# A minibinder sheet on the surface of a bacterial epimerase

The surface covered by the binder consists mainly of two helices and an adjoining stretch of loop on an epimerase from Gammaproteobacteria. It mixes aromatic, aliphatic and small polar side chains, with charged residues at its margins. A 77-residue minibinder lays its β-strands across this face.

The target sequence, possibly a single domain of the enzyme, is: MKILVTGGNGFTGKYVVSAFEAAGYQVLVGVRSTPVLDKEVLFNILNKDSLCETLLKYRPDGIIHLAGSAFVGEGDSSVFYLNNTVGTLNLIEAIKLSGIDIKKVIVSSSANIYGNPTVSTIDESIEPIPVNHYASSKLAMESMLKGWYSQIPVIVTRPFNYTGVGQGINFLVPKIVSHFKRNCDVIELGNIDVERDFSDVSEIATCYLKLFESEHTSTVVNLCSGNSTSLKKIIEDMESISGHRMEVRINPAFVRSNEIKILRGDNAKLRNMINFAPSGILHHTLDKMFNS

The starting binder is: MRRYYKLNDDGYYFVTEYDDDGNFYLKVYLLDDKDDDGNPVRRLLIVIKITPKGSLFFFKQDKDGNWYLPYYKEYDV

A model of the two together, with the target as the first chain:
Amino acid sequence: MKILVTGGNGFTGKYVVSAFEAAGYQVLVGVRSTPVLDKEVLFNILNKDSLCETLLKYRPDGIIHLAGSAFVGEGDSSVFYLNNTVGTLNLIEAIKLSGIDIKKVIVSSSANIYGNPTVSTIDESIEPIPVNHYASSKLAMESMLKGWYSQIPVIVTRPFNYTGVGQGINFLVPKIVSHFKRNCDVIELGNIDVERDFSDVSEIATCYLKLFESEHTSTVVNLCSGNSTSLKKIIEDMESISGHRMEVRINPAFVRSNEIKILRGDNAKLRNMINFAPSGILHHTLDKMFNS
Amino acid sequence: MRRYYKLNDDGYYFVTEYDDDGNFYLKVYLLDDKDDDGNPVRRLLIVIKITPKGSLFFFKQDKDGNWYLPYYKEYDV
Repeated sequence: MKILVTGGNGFTGKYVVSAFEAAGYQVLVGVRSTPVLDKEVLFNILNKDSLCETLLKYRPDGIIHLAGSAFVGEGDSSVFYLNNTVGTLNLIEAIKLSGIDIKKVIVSSSANIYGNPTVSTIDESIEPIPVNHYASSKLAMESMLKGWYSQIPVIVTRPFNYTGVGQGINFLVPKIVSHFKRNCDVIELGNIDVERDFSDVSEIATCYLKLFESEHTSTVVNLCSGNSTSLKKIIEDMESISGHRMEVRINPAFVRSNEIKILRGDNAKLRNMINFAPSGILHHTLDKMFNS
Repeated sequence: MRRYYKLNDDGYYFVTEYDDDGNFYLKVYLLDDKDDDGNPVRRLLIVIKITPKGSLFFFKQDKDGNWYLPYYKEYDV
């Protein structure tokens, strides 16, 4: 079977590509410009005719759509809607227009669409209430895809936070790990009492593989560990791993007025769909990141 | 269901609703100016309409209050 992964060169995409290759799939990586590596194919989600040409040429059995998934706090707000909502519609239309026999398309949404719910644990029944343009564009994308469930076999994933080796240092957990690796005296952070549901990125990649192999289609599912961890706890774990201590300074410039304080997922649906057994051991992931 | 949310750092907030025909609306406001009483004025900037069949209408308002349509795709109903 042949799988096309959009965003396959990104942090998440590399783990997803690896998981499918290890399972014996031929994997193609969709790129926005001239392909460089043998597995790369031209696949610009803003150019529907080009998408259709690539789909007809390579005839993938499945698509993992990760492109346009990264959260960005800056730039023209219209970009989120054009890339995440319109770009995904272009993909779905290109599949329909090409007439290829697609087994399943998995589209990455985000748990950020839930916004600031009043419950401590968030299942898929919680009404999405976006608080920024990224989450808003993902909700619009999900609403659009719902109209296609009868025509294209689509799974929509709502990943919570995840981390691992190779994540950029502009993200919070890699920033913390990097400071400990460099034996810094000080780290500047926002609210350290914030709690998030963190998964190992390898576990997230395995979820994409198992969801593809499952018989489920045309549904929405959280990807999450089901546990919450504070930044304070992550720092304590890094102190234990590294043997180093540093001063945590609260920088007001890093505190956001719309910041979600607690975002923990319920994974009962995921467990039921794929017999998911989360490790729940973020410490192990942090240890790998520190020693990488 | 209609909900009102706290502003983000850029002054945007977001409202979702469904009409009686099942069309989904996502409305994005900017809390930009104040009226003569000092109350924030909510200026509607973006409307995204999505029909049950997946038709998409992306409406945007320019600085002069004129609506335009950066993207749309309509399917037979």

All structures and outcomes described here are computed, and none has been measured. Each variant is built on the best design so far, the incumbent, and compared with it. Replaced residues always belong to the binder, and the residues they contact belong to the target.

## The sixth and third strands

Y71I replaces a sixth-strand tyrosine that packs against the target's Val86 and Leu89. The variant brings a predicted loss of affinity and is discarded. No reliable pose emerges, so its contacts are unknown, but the shorter isoleucine plausibly cannot cover the helix as the ring does.

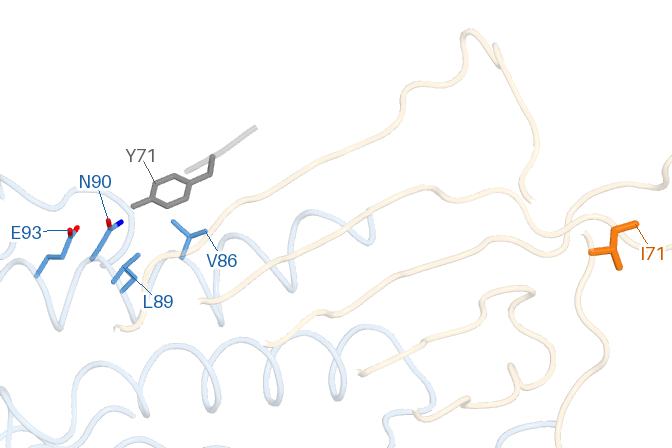
Y71I laid onto the earlier pose, with the old side chain gray, the new one orange, and target residues Val86, Leu89, Asn90 and Glu93 blue. Here and below, any dashes link polar atoms that lie close in one sampled model; only those that persist from model to model count as bonds in the text.

P70V alters the neighbouring proline, which has no persistent target contact. In comparison to the incumbent, this binder shows a gain in predicted affinity, and it becomes the new incumbent. Val70 grazes Leu82, while the binder's Lys6 now packs against Asn258. Valine suits a β-strand better than proline, so the benefit may come largely from the backbone.

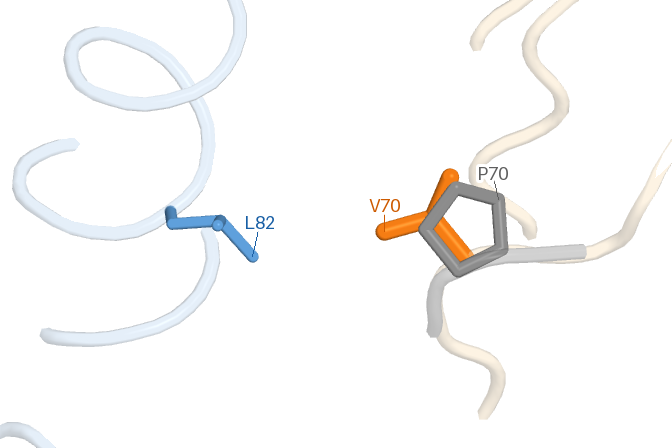
P70V beside the target's Leu82.

V28I enlarges a third-strand valine in light contact with Tyr81, His133 and Ser136. In this variant, modelled recognition of the target is far poorer. Ile28 packs more closely on Tyr81 and His133, but the binder's Leu56 loses Thr85. The extra methyl group may prop the sheet away from the target.

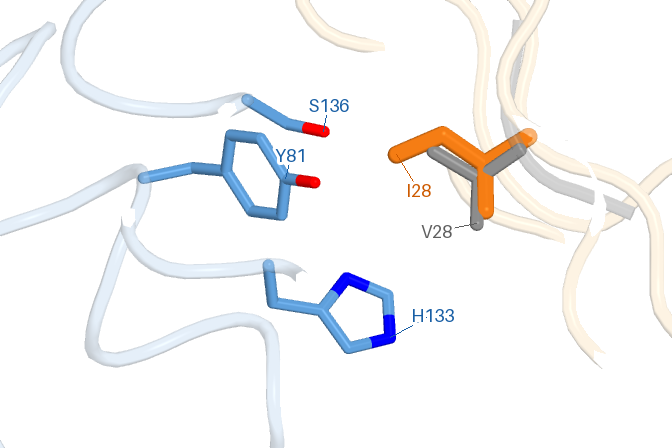
V28I with the target's Tyr81, His133 and Ser136.

## The first strand

Y5W replaces a tyrosine that only brushes Ile129. Predicted affinity stays about level, and the incumbent stands. Tryptophan makes the same marginal contact, suggesting that a larger ring finds little to cover. Elsewhere, the binder's Tyr4 gains Glu127 and its Lys6 loses Asn258.

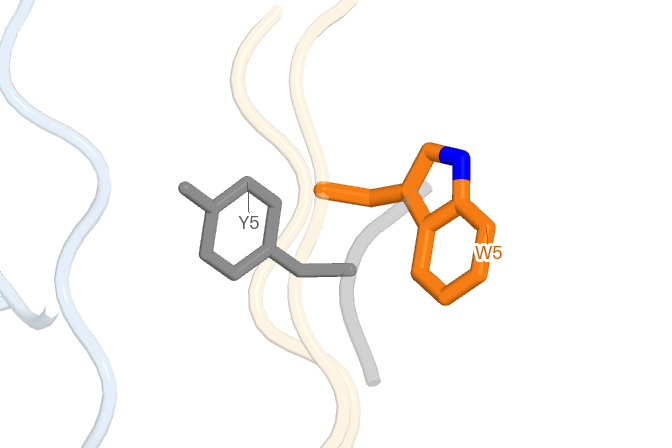
Y5W, with the old binder laid onto the new pose and no target residue near enough to draw.

Y5T+N8Q shortens that tyrosine and lengthens an asparagine lying lightly against Val131 and Asn132. The pair shows essentially no change in computed affinity and is not retained. Thr5 has no steady partner, and Gln8 extends its faint contacts to Asn258. The pose shifts, with the binder's Lys73 gaining Leu89 and its Lys6 losing Asn258. A ring at position 5 appears dispensable.

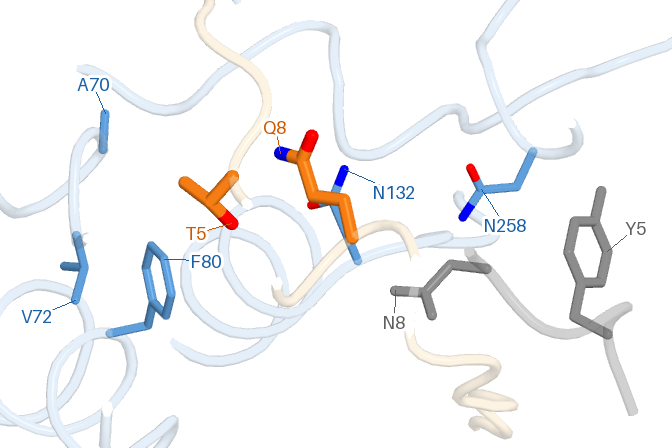
Y5T+N8Q, with the old binder laid onto the new pose, near the target's Phe80, Asn132 and Asn258.

## The sheet over the helices

Y13L+L56I replaces a second-strand tyrosine with no steady target contact and a fifth-strand leucine packed against Thr85 and Leu89. Predicted recognition improves, and both replacements are carried forward. Leu13 also lacks a steady partner, while Ile56 keeps Leu89 and exchanges Thr85 for Met144, bridging the helices.

Elsewhere, the binder's Tyr4 packs on Glu127, its Thr16 on Pro130, and its Asp9 hydrogen-bonds to Ser257, although its Lys6 and Ile48 lose Asn258 and Ala140, respectively. The sheet may be better seated, but neither replacement can be credited alone.

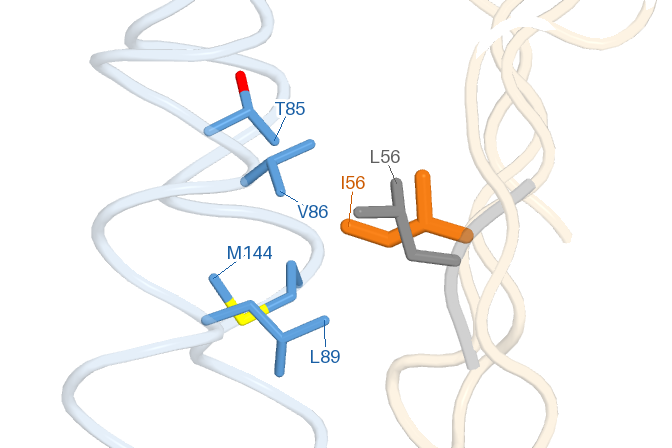
L56I among the target's Thr85, Val86, Leu89 and Met144.

I48V trims a fourth-strand isoleucine resting on Tyr81. The result is approximate parity in predicted affinity, so isoleucine stays. Valine preserves the contact, implying that the missing methyl group contributes little.

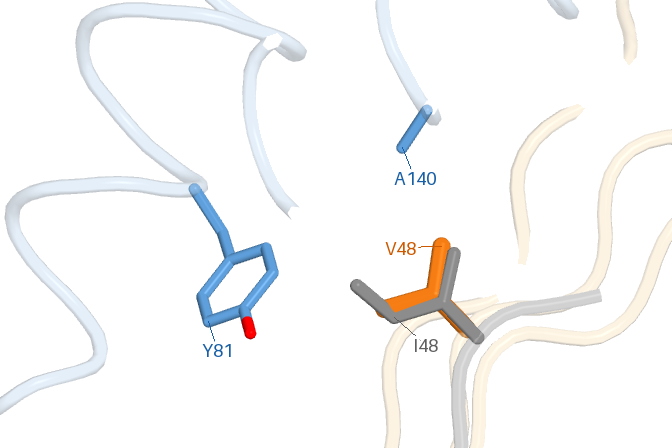
I48V with the target's Tyr81 and Ala140.

K53R+F58Y changes a loop lysine that skims Gly147 and a fifth-strand phenylalanine packed on Ser78, Tyr81 and Leu82. Compared with the incumbent, this binder shows little change in expected affinity and is set aside. Arg53 additionally brushes Trp148, whereas Tyr58 retains only Tyr81. Either both replacements are tolerated or their effects cancel.

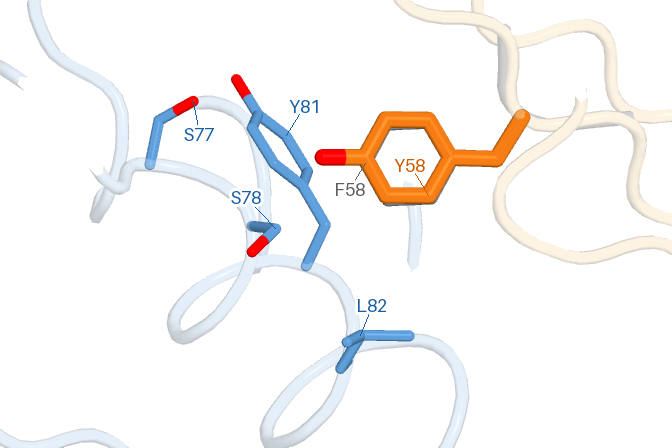
F58Y beside the target's Ser78, Tyr81 and Leu82.

I50F puts a ring in place of a fourth-strand isoleucine that contacts Ala140, Ser143 and Met144. Modelled recognition is poorer, and the variant is dropped. Phe50 loses Ser143, and more distant contacts disappear: the binder's Tyr4 with Ile129, Thr16 with Pro130, and Tyr18's hydrogen bond with Glu127. The ring probably fits this patch badly enough to tilt the sheet.

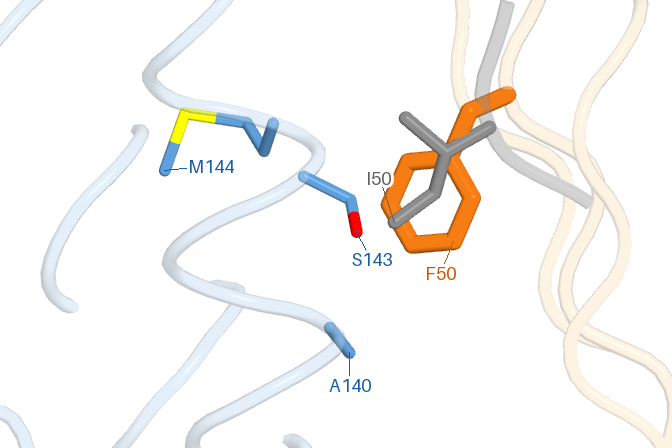
I50F against the target's Ala140, Ser143 and Met144.

D9Y+I50Q replaces the same isoleucine along with the loop aspartate that hydrogen-bonds to Ser257. A large loss of affinity is predicted, and no dependable pose is found. Burying a polar amide against Ala140 and Met144 could be costly, as could removing the aspartate, but the causes cannot be separated.

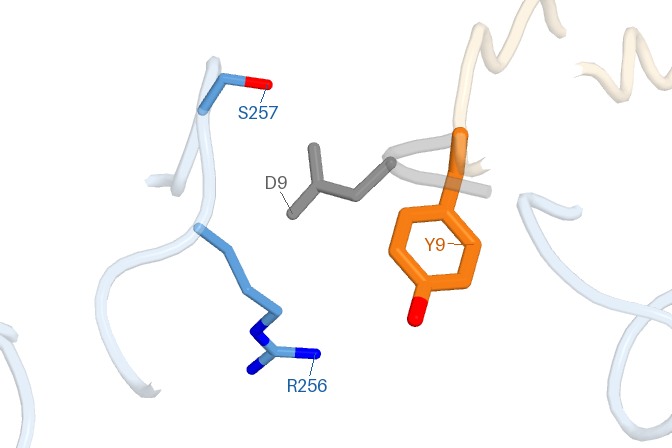
D9Y laid onto the earlier pose, near the target's Arg256 and Ser257.

## The edges of the interface

Y5L+P52E replaces the tyrosine brushing Ile129 and a loop proline that just reaches Gly147. Relative to the incumbent, computed affinity falls. Leu5 has no lasting contact, and Glu52 remains at the fringe of Gly147. The binder's Asp9 and Tyr18 lose their hydrogen bonds, and its Thr16 leaves Pro130. Losing proline may loosen the loop, although a contribution from leucine cannot be excluded.

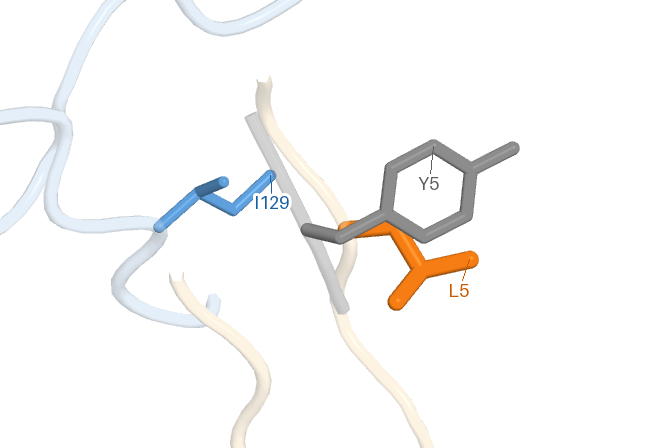
Y5L near the target's Ile129.

N8E replaces the first-strand asparagine, which in this incumbent hydrogen-bonds to the backbone of Val131. Predicted recognition is poorer. Glu8 merely grazes Ser257, the binder's Tyr4 loses Glu127 and Ile129, and its Asp9 loses the bond to Ser257. A new salt bridge from the binder's Arg3 to Glu127 does not compensate. Glutamate cannot donate a hydrogen bond as an amide can, which may explain why it fares worse than the earlier variant containing glutamine.

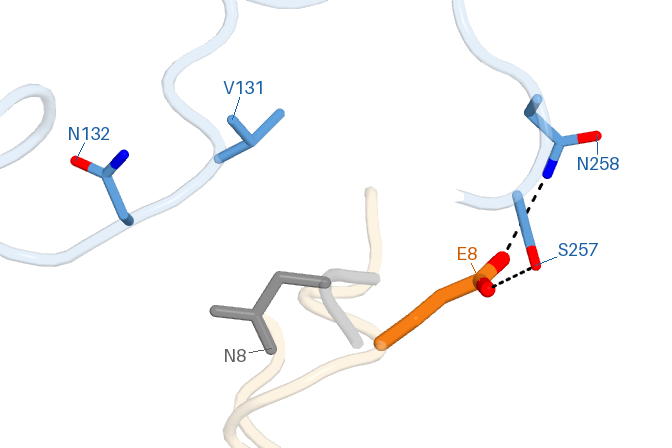
N8E with the target's Val131, Asn132, Ser257 and Asn258.

D9S+K53R changes the aspartate bonded to Ser257 and the lysine skimming Gly147. Predicted affinity is about the same, and neither replacement is kept. Ser9 and Arg53 make only faint contact with those respective partners, so the aspartate's hydrogen bond seems inessential.

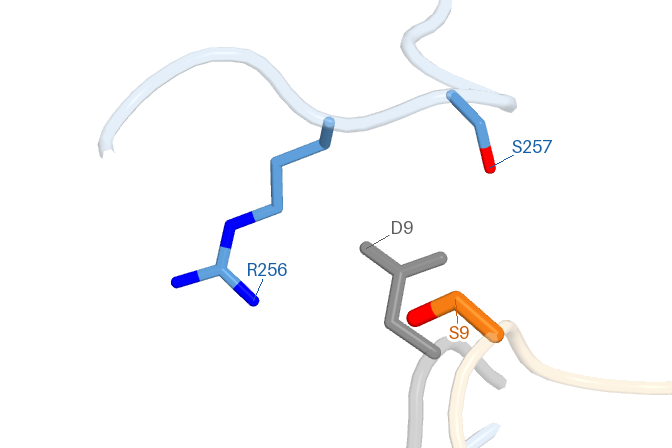
D9S near the target's Arg256 and Ser257.

Y5L+F24S replaces the tyrosine beside Ile129 and a third-strand phenylalanine packed on Leu139 and Ser143. This binder shows a loss of expected affinity against the incumbent. Leu5 brushes Ile129, and Ser24 only just reaches Ser143. The binder's Leu26 moves from Tyr81 to Leu139 and Ala140, as though filling the vacancy, and its Thr16 loses Pro130. Lost hydrophobic cover is a likely cause, but Y5L is again not tested alone.

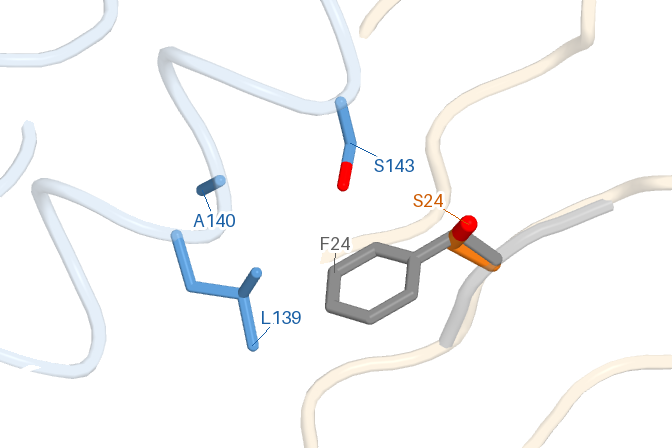
F24S facing the target's Leu139, Ala140 and Ser143.

## The first strand against the target loops

Y4F removes the hydroxyl from a tyrosine packed on Glu127 and Ile129. Modelled recognition is roughly equal to that of the incumbent, which remains in place. Phe4 keeps Glu127 but loses Ile129, suggesting that the hydroxyl matters little.

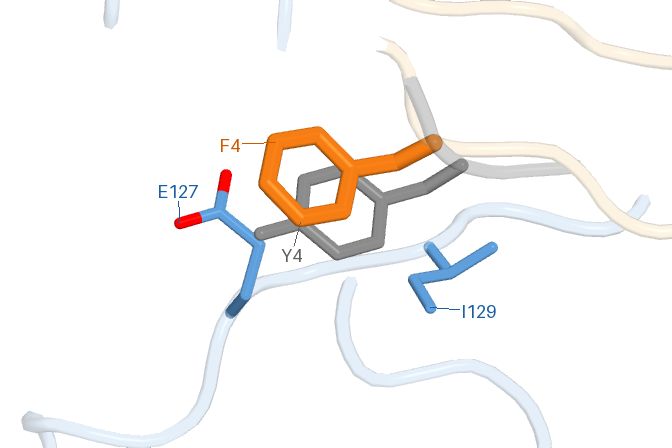
Y4F with the target's Glu127 and Ile129.

K6Y replaces a lysine that now lies against Val131. The variant gives a predicted gain in affinity and becomes the incumbent. Tyr6 retains that packing and adds a hydrogen bond to Asn116. Its rigid ring probably covers the valine while holding the hydroxyl within reach of the asparagine.

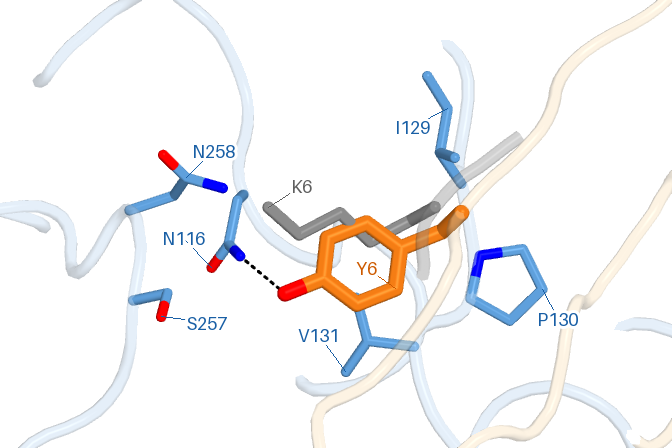
K6Y among target residues including Asn116, Pro130 and Val131.

Y6L+D9E replaces this tyrosine, with its contacts to Asn116 and Val131, and the aspartate now only brushing Arg256 and Ser257. In comparison to the incumbent, computed affinity drops sharply. Leu6 has no steady partner, although Glu9 packs against Arg256. The binder's Thr16, Phe24 and Leu26 lose Pro130, Ala140 and Tyr81, respectively. Removal of the tyrosine is a plausible cause, but the glutamate may share responsibility.

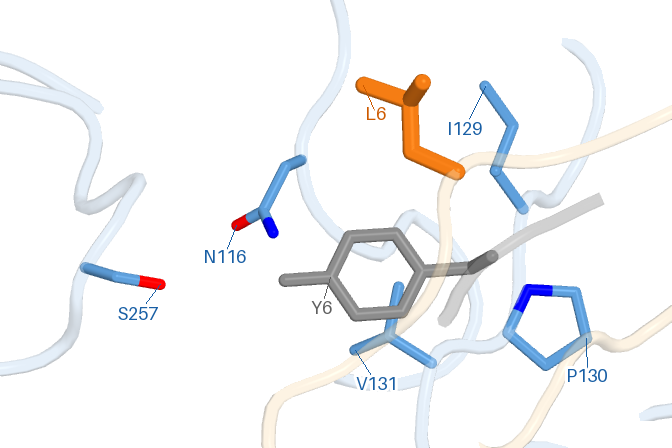
Y6L near the target's Asn116, Pro130 and Val131.

## The interface as a whole

The best design carries K6Y+Y13L+L56I+P70V. It is predicted to bind far better than the starting design, with a confidently modelled interface.

Its sequence is: MRRYYYLNDDGYLFVTEYDDDGNFYLKVYLLDDKDDDGNPVRRLLIVIKITPKGSIFFFKQDKDGNWYLVYYKEYDV

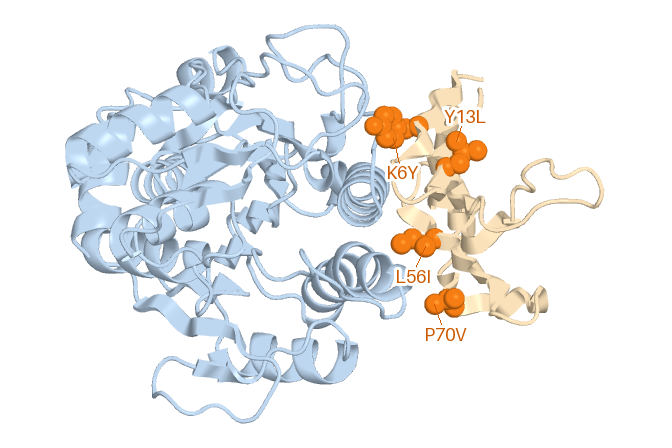
The final complex, with the target pale blue, the binder pale orange, and side chains that differ from the start as orange spheres.

The predictions favor a closely fitted hydrophobic sheet over the target's helices. The binder's Leu26, Ile46, Ile48 and Phe58 surround Tyr81, and valine also serves at 48. Its Ile50 and Ile56 meet Met144, its Phe24 covers Leu139, and its Tyr71 spans Val86 and Leu89, with the strand-forming Val70 alongside. Near the target's His133, the binder presents the rings of Tyr12 and Phe14 and a small valine at 28.

Along the target's loops, the predictions favor tyrosine at binder position 6, an amide at 8 and a ring at 4. Polar contacts line the rim, linking the binder's Arg2 and Tyr18 to Glu127, its Lys60 to Asp76, and its Lys73 and Tyr75 to Glu93, although no variant tests these directly. Binder positions 5, 9 and 53 appear to accept some substitutions without benefit.

The changes to avoid are extra bulk at binder positions 28 and 50, isoleucine in place of the ring at 71, and glutamate at 8. On the weaker evidence of paired replacements, the predictions also disfavor polar side chains at 24 and 50, leucine at 5 or 6, tyrosine or glutamate at 9, and glutamate at 52.